# Side-chain swaps in a nanobody against a DUF1801 protein

The target is a DUF1801 domain-containing protein from the Terrabacteria group, and the sequence used may be only one domain of it. Its site combines β-strand residues, both hydrophobic and polar, with neighbouring loops and the C-terminal tail.

Target sequence: MAAPTTVDEYMAALPPERRAAVEHLRQTVRAAAPEATETISYLMPAFRTHGQFLVSFAAFKNHYSLFPASEAVIEALGEALTPYLAGKGTIRFPADTPIPTAIVTKIVKVRLAENEARAASEEVGERPRIPARTHPSEV

The binder is a nanobody (VHH) of 113 residues.

Starting sequence: DVQLVESGGGLVQPGGSLRLSCAASESILRHFLIAWYRQGPGEQRELVAVILPSGDPAYADSVKGRFTISRDNAKNMVYLLMSNLRPEDTAVYYCNRDENAPWGQGTQVTVSS

Both chains are numbered sequentially, without an antibody numbering scheme. All structures and changes in binding described here are computed, not measured. Every swap is in the binder, and each variant is built on and compared with the parent sequence, the best design up to that point.

## 1. P53W

P53, in CDR2, rests against target V139. Next to the parent sequence, the P53W variant is predicted to bind far worse. No reliable binding pose emerges, so its contacts are unknown. The large indole may not fit here, or the loop may miss the rigidity of proline.

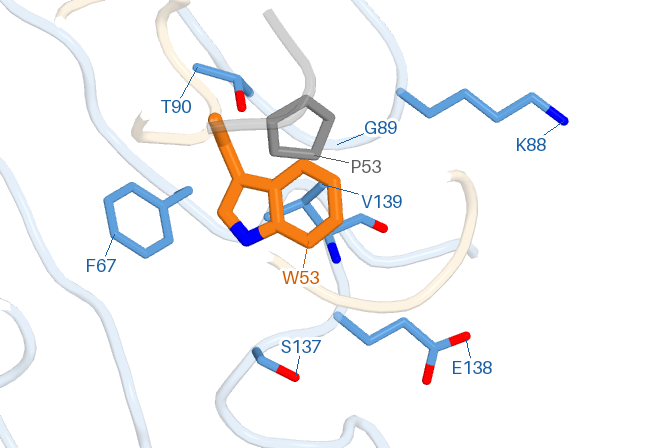
P53W laid onto the parent's pose near target K88, T90 and V139, with the old side chain gray, the new one orange and target residues blue. Only one of the repeated predictions is pictured each time, with dashes for its possible hydrogen bonds; the description keeps to bonds found in a majority of the models.

## 2. V50F, A58F and E99V

In CDR2, V50 packs against target Y42 and A58 against target L43, while E99 in CDR3 only grazes Y42. Following these swaps, the modelled complex is much less stable and has no dependable pose. Two added rings may crowd the hydrophobic patch, although no single swap can be blamed.

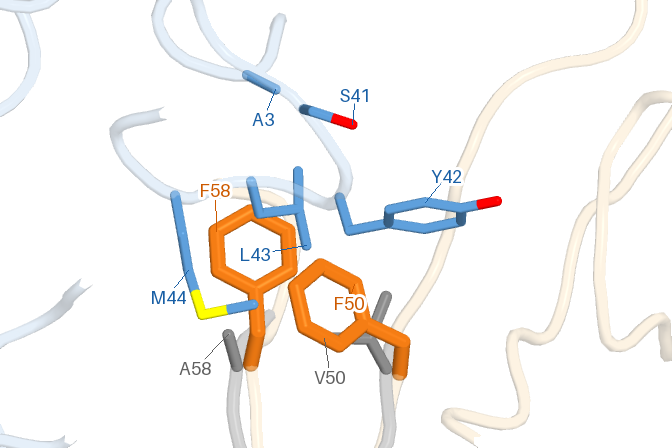
V50F and A58F laid onto the parent's pose near target Y42, L43 and M44.

## 3. D56E and R97T

D56, in CDR2, lies against target F60 and H63, hydrogen-bonds to H63 and S65, and forms a salt bridge with R92. R97, in CDR3, makes a backbone hydrogen bond with target S137. Together, D56E and R97T render the binder far less sticky in the prediction, and its placement becomes uncertain. Glutamate keeps the charge but may overreach its partners; R97T could equally be responsible.

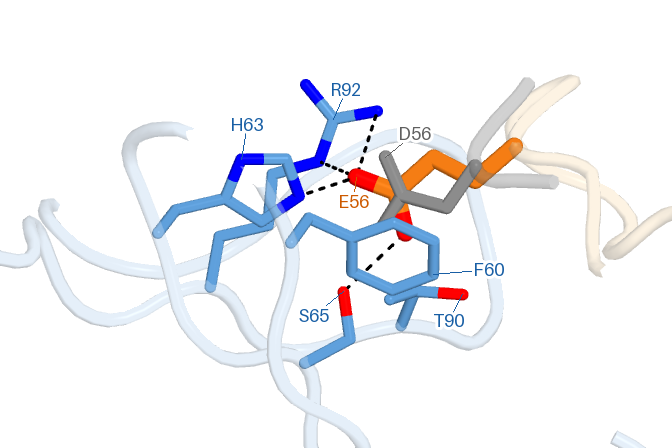
D56E near target H63, S65 and R92.

## 4. A58F

A58, the binder's contact with target L43, now changes alone. The predicted grip of the A58F variant loosens sharply, with no convincing pose. This swap would therefore suffice to explain variant 2. A phenyl ring suits the hydrophobic surroundings chemically but probably exceeds the space available.

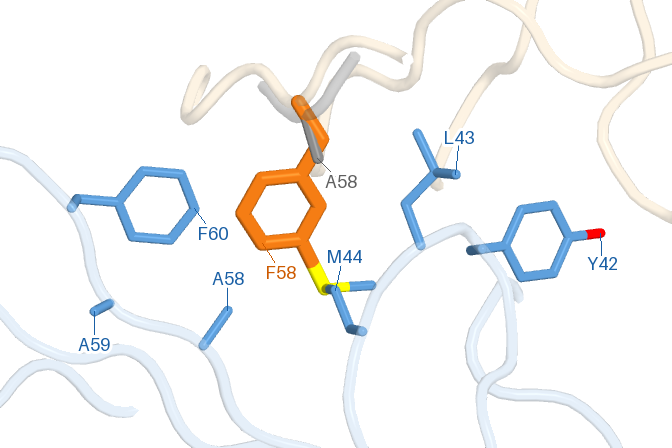
Binder A58F near target L43, M44 and F60.

## 5. D56Q

D56Q puts a longer, neutral amide in place of the carboxylate that meets target H63, S65 and R92. Grafting it onto the parent sequence greatly loosens the computed grip, and the pose is unresolved. Glutamine can hydrogen-bond but cannot form a salt bridge, so charge, length or both appear to matter.

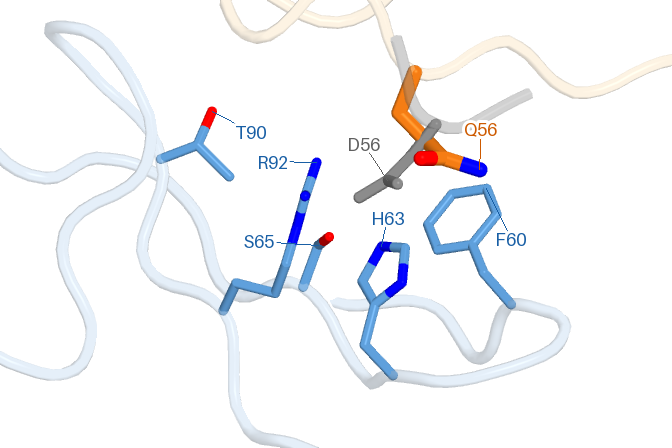
D56Q near target H63, S65 and R92.

## 6. F32I, D56S and E99D

F32, in CDR1, packs against target E138, D56 pairs with target R92, and E99 brushes target Y42. This variant is predicted to bind far worse than the parent sequence and finds no clear pose. Serine's lack of charge is a plausible cause, but the other swaps may contribute.

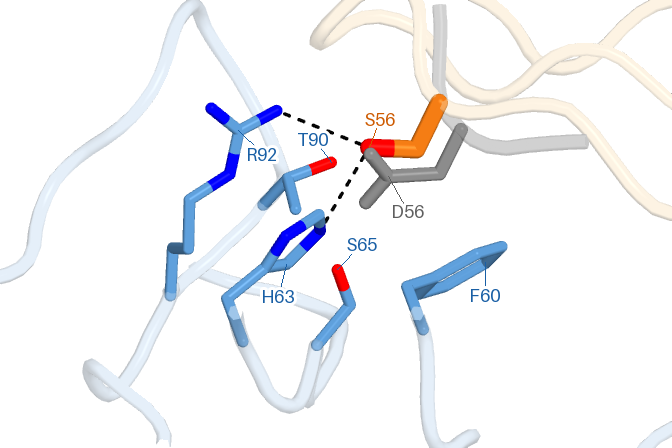
D56S near target H63, S65 and R92.

## 7. L33G, L52R and D56S

L33, in CDR1, contacts target Y42 and S137, L52 in CDR2 contacts target F67, and D56 holds its polar network. After these swaps the complex is expected to be much less stable, and no trustworthy pose remains. Each is a plausible cause: glycine removes packing surface, arginine brings charge to a hydrophobic contact, and serine forfeits the salt bridge.

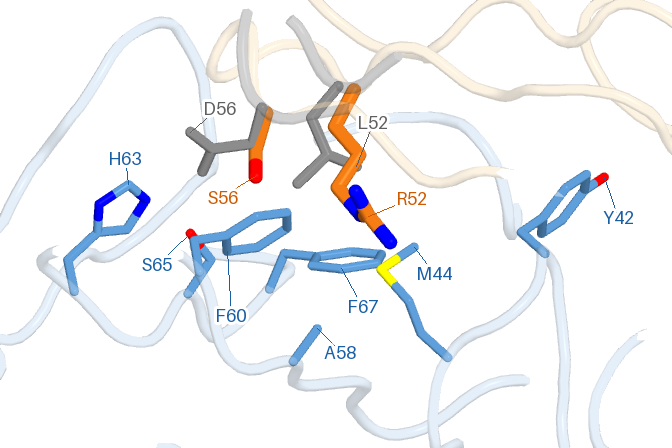
L52R and D56S laid onto the parent's pose near target M44, H63, S65 and F67.

## 8. L52A, P53N and A58P

L52, P53 and A58 rest on target F67, V139 and L43, respectively. The swaps make the modelled binder far less sticky, leaving its position undetermined. Alanine may fall short of F67 and proline may distort the backbone at 58, but the effects cannot be separated.

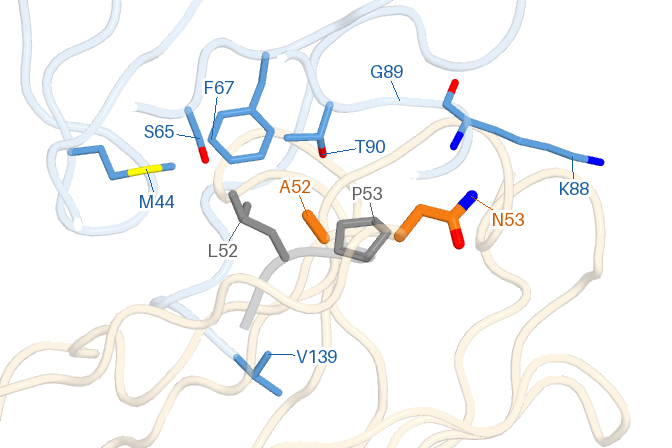
P53N and L52A near target F67, T90 and V139.

## 9. R30S

R30, in CDR1, has no steady contact with the target. The predicted grip of the R30S variant tightens, and it becomes the parent sequence. S30 only grazes target K88, which hardly explains the gain. Removing a positive charge near that lysine may relieve repulsion.

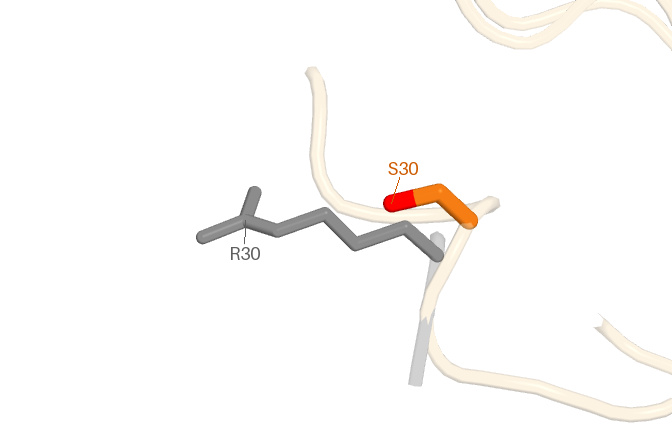
R30S, with no target residue close enough to be drawn.

## 10. D56A

D56A removes the carboxylate that engages target H63, S65 and R92. Introduced into the new parent sequence, it loosens the computed grip severely, and no credible pose is found. Together with D56Q, this suggests that the short, charged aspartate anchors the interface.

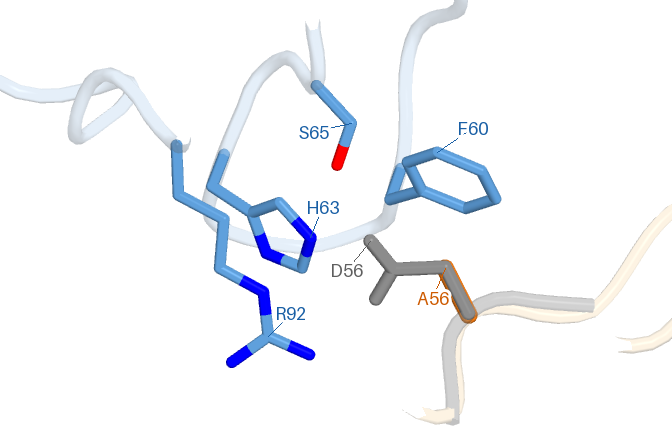
D56A laid onto the parent's pose near target F60, H63, S65 and R92.

## 11. A58V and E99P

A58 packs against target L43, and E99 lightly touches target Y42 and H135. This variant is predicted to bind about as well as the parent sequence, which is retained. V58 reaches target M44 and F60 as well as L43, binder L52 gains M44, and P99 only brushes Y42. Valine seems to fit where phenylalanine does not, although the extra packing brings this pair no net gain.

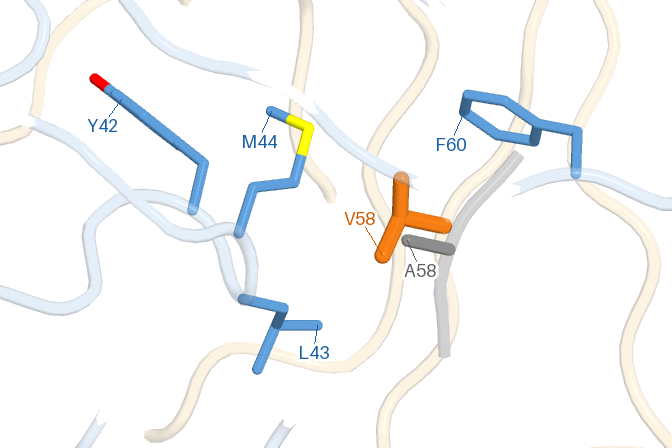
A58V near target L43, M44 and F60.

## 12. F32L, P53N and A58V

In the current parent, F32 grazes target S137, P53 grazes target K88, T90 and V139, and A58 contacts target L43. Following the swaps, the modelled complex is more stable, and all three are carried forward. N53 hydrogen-bonds to target T90, V58 again spans L43, M44 and F60, and L32 still just brushes S137. Binder D61 also gains a contact with target M1. The new polar bond and broader packing may both help, but no swap is isolated.

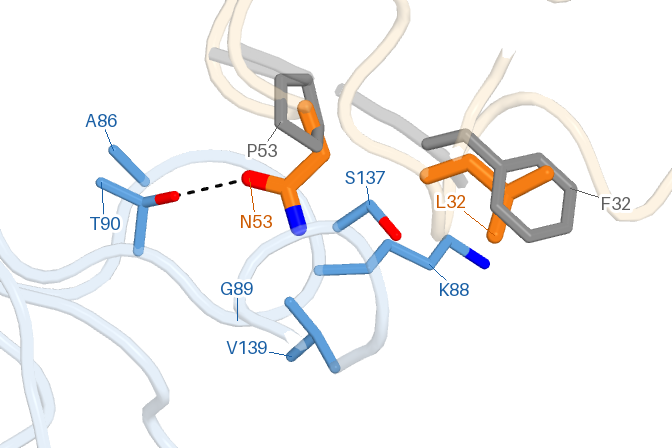
P53N and F32L near target K88, T90 and S137.

## 13. H31W, N53T and V58W

H31, in CDR1, lies against target K88, N53 bonds to target T90, and V58 sits on target L43, M44 and F60. These swaps render the binder far less sticky in the prediction, without a well-defined pose. Given A58F, excess bulk at 58 is the leading suspect, though the other swaps are not cleared.

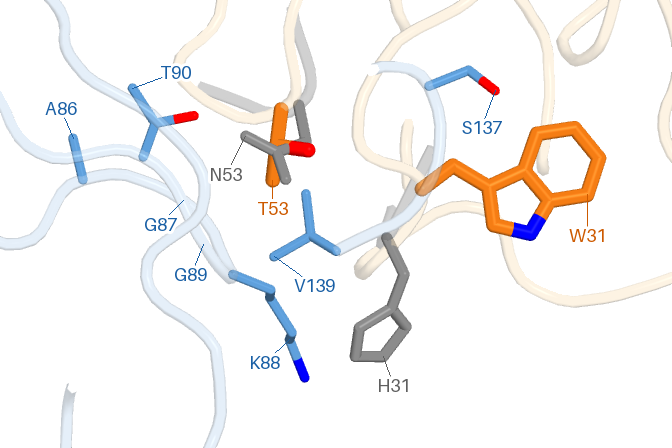
N53T and H31W laid onto the parent's pose near target K88, T90 and S137.

## 14. L52Y, Y59L and R97K

L52 contacts target M44, F60 and F67, and Y59 in CDR2 skims target L43. R97 makes backbone hydrogen bonds with target Y42 and S137 and a salt bridge with E138. The variant's predicted grip loosens greatly.

Y52 keeps M44 and F67 but loses F60, L59 still skims L43, and K97 merely brushes Y42. The N53 bond to T90 and the V58 contact with M44 also disappear. Lysine may be unable to reproduce arginine's bonding geometry, and tyrosine may displace its CDR2 neighbours.

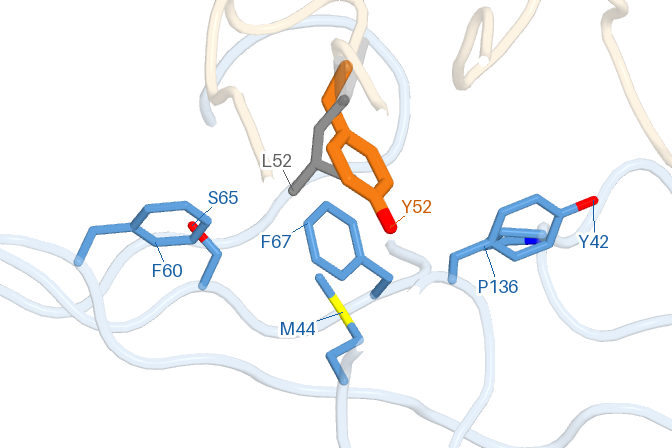
L52Y near target M44, F60 and F67.

## 15. L33S and Y59I

L33 packs against target Y42, F67 and S137 and shares a backbone-to-backbone hydrogen bond with S137, whereas Y59 only skims target L43. Grafting the pair onto the parent sequence loosens the computed grip by a large margin.

The pose shifts: S33 retains only Y42, while I59 still skims L43. Binder N53 trades T90 for the backbone of target S137, and binder A35 and S54 lose target Y42 and A86, respectively. The loss of leucine's hydrophobic bulk is the likelier cause, though it is not tested alone.

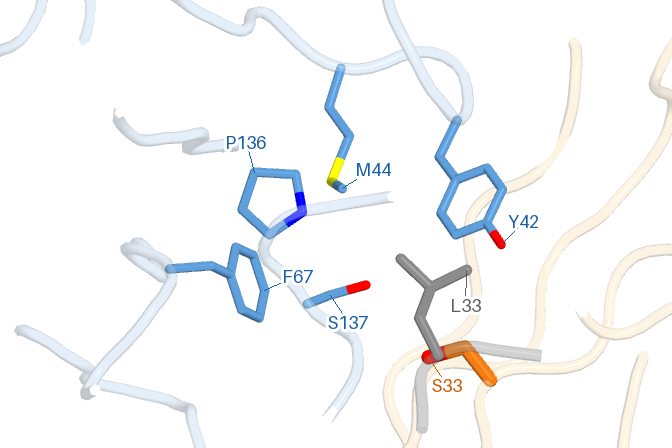
L33S near target Y42, F67 and S137.

## 16. H31W and E99P

H31 rests on target K88, and E99 grazes target Y42. Next to the parent sequence, this variant is predicted to bind better, and both swaps are kept. P99 packs against target H135, while W31 only brushes S137. Binder L32 gains target F67, L33 gains P136, and N53 gains K88 while losing its bond to T90.

The benefit may come from the loops settling differently, since tryptophan itself touches so little. Neither swap can take sole credit, as each appeared earlier in a combination that brought no gain.

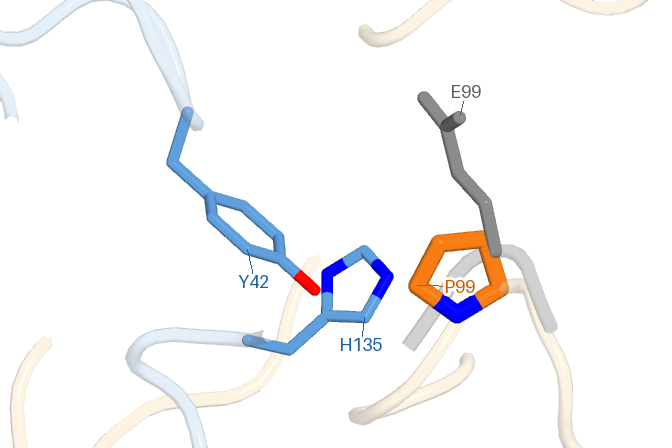
E99P near target Y42 and H135.

## What the target asks of a binder

Variant 16 is the best design overall, carrying R30S, H31W, F32L, P53N, A58V and E99P. It is predicted to bind far better than the starting sequence, with a confidently modelled interface.

Final sequence: DVQLVESGGGLVQPGGSLRLSCAASESILSWLLIAWYRQGPGEQRELVAVILNSGDPVYADSVKGRFTISRDNAKNMVYLLMSNLRPEDTAVYYCNRDPNAPWGQGTQVTVSS

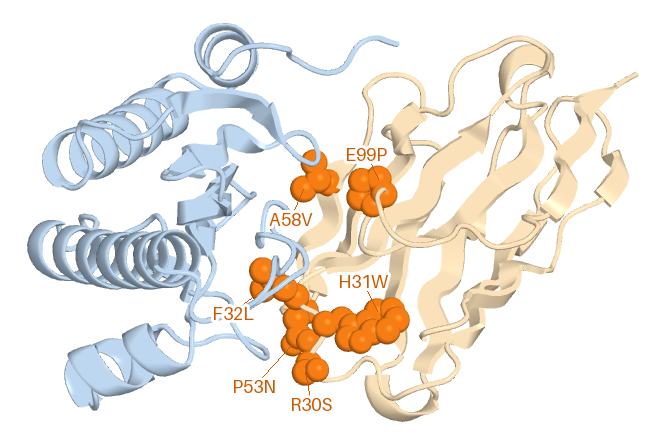
The whole final complex, with the target pale blue, the binder pale orange and side chains that differ from the start as orange spheres.

The predictions favor aspartate at binder position 56, facing target H63, S65 and R92; every variant that replaces it fares far worse. Beside this polar anchor they favor aliphatic side chains on the target's hydrophobic patch: L33, A35, L47 and V50 around Y42, L32 and L52 on F67, and V58 across L43, M44 and F60. Position 58 accepts alanine or valine.

At the edges, the favored design has S30 against target K88, N53 bonded to the K88 backbone, and S54 making a backbone hydrogen bond with target R92. The target's tail is held by backbone hydrogen bonds from binder L32 and R97 to S137, and by P99 on H135. Of the retained swaps, only R30S is supported in isolation.

The predictions most clearly disfavor a neutral residue at 56, phenylalanine at 58 and tryptophan at 53. With less certainty, because the evidence comes from combined swaps, they also argue against shrinking L33 or replacing L52 or R97.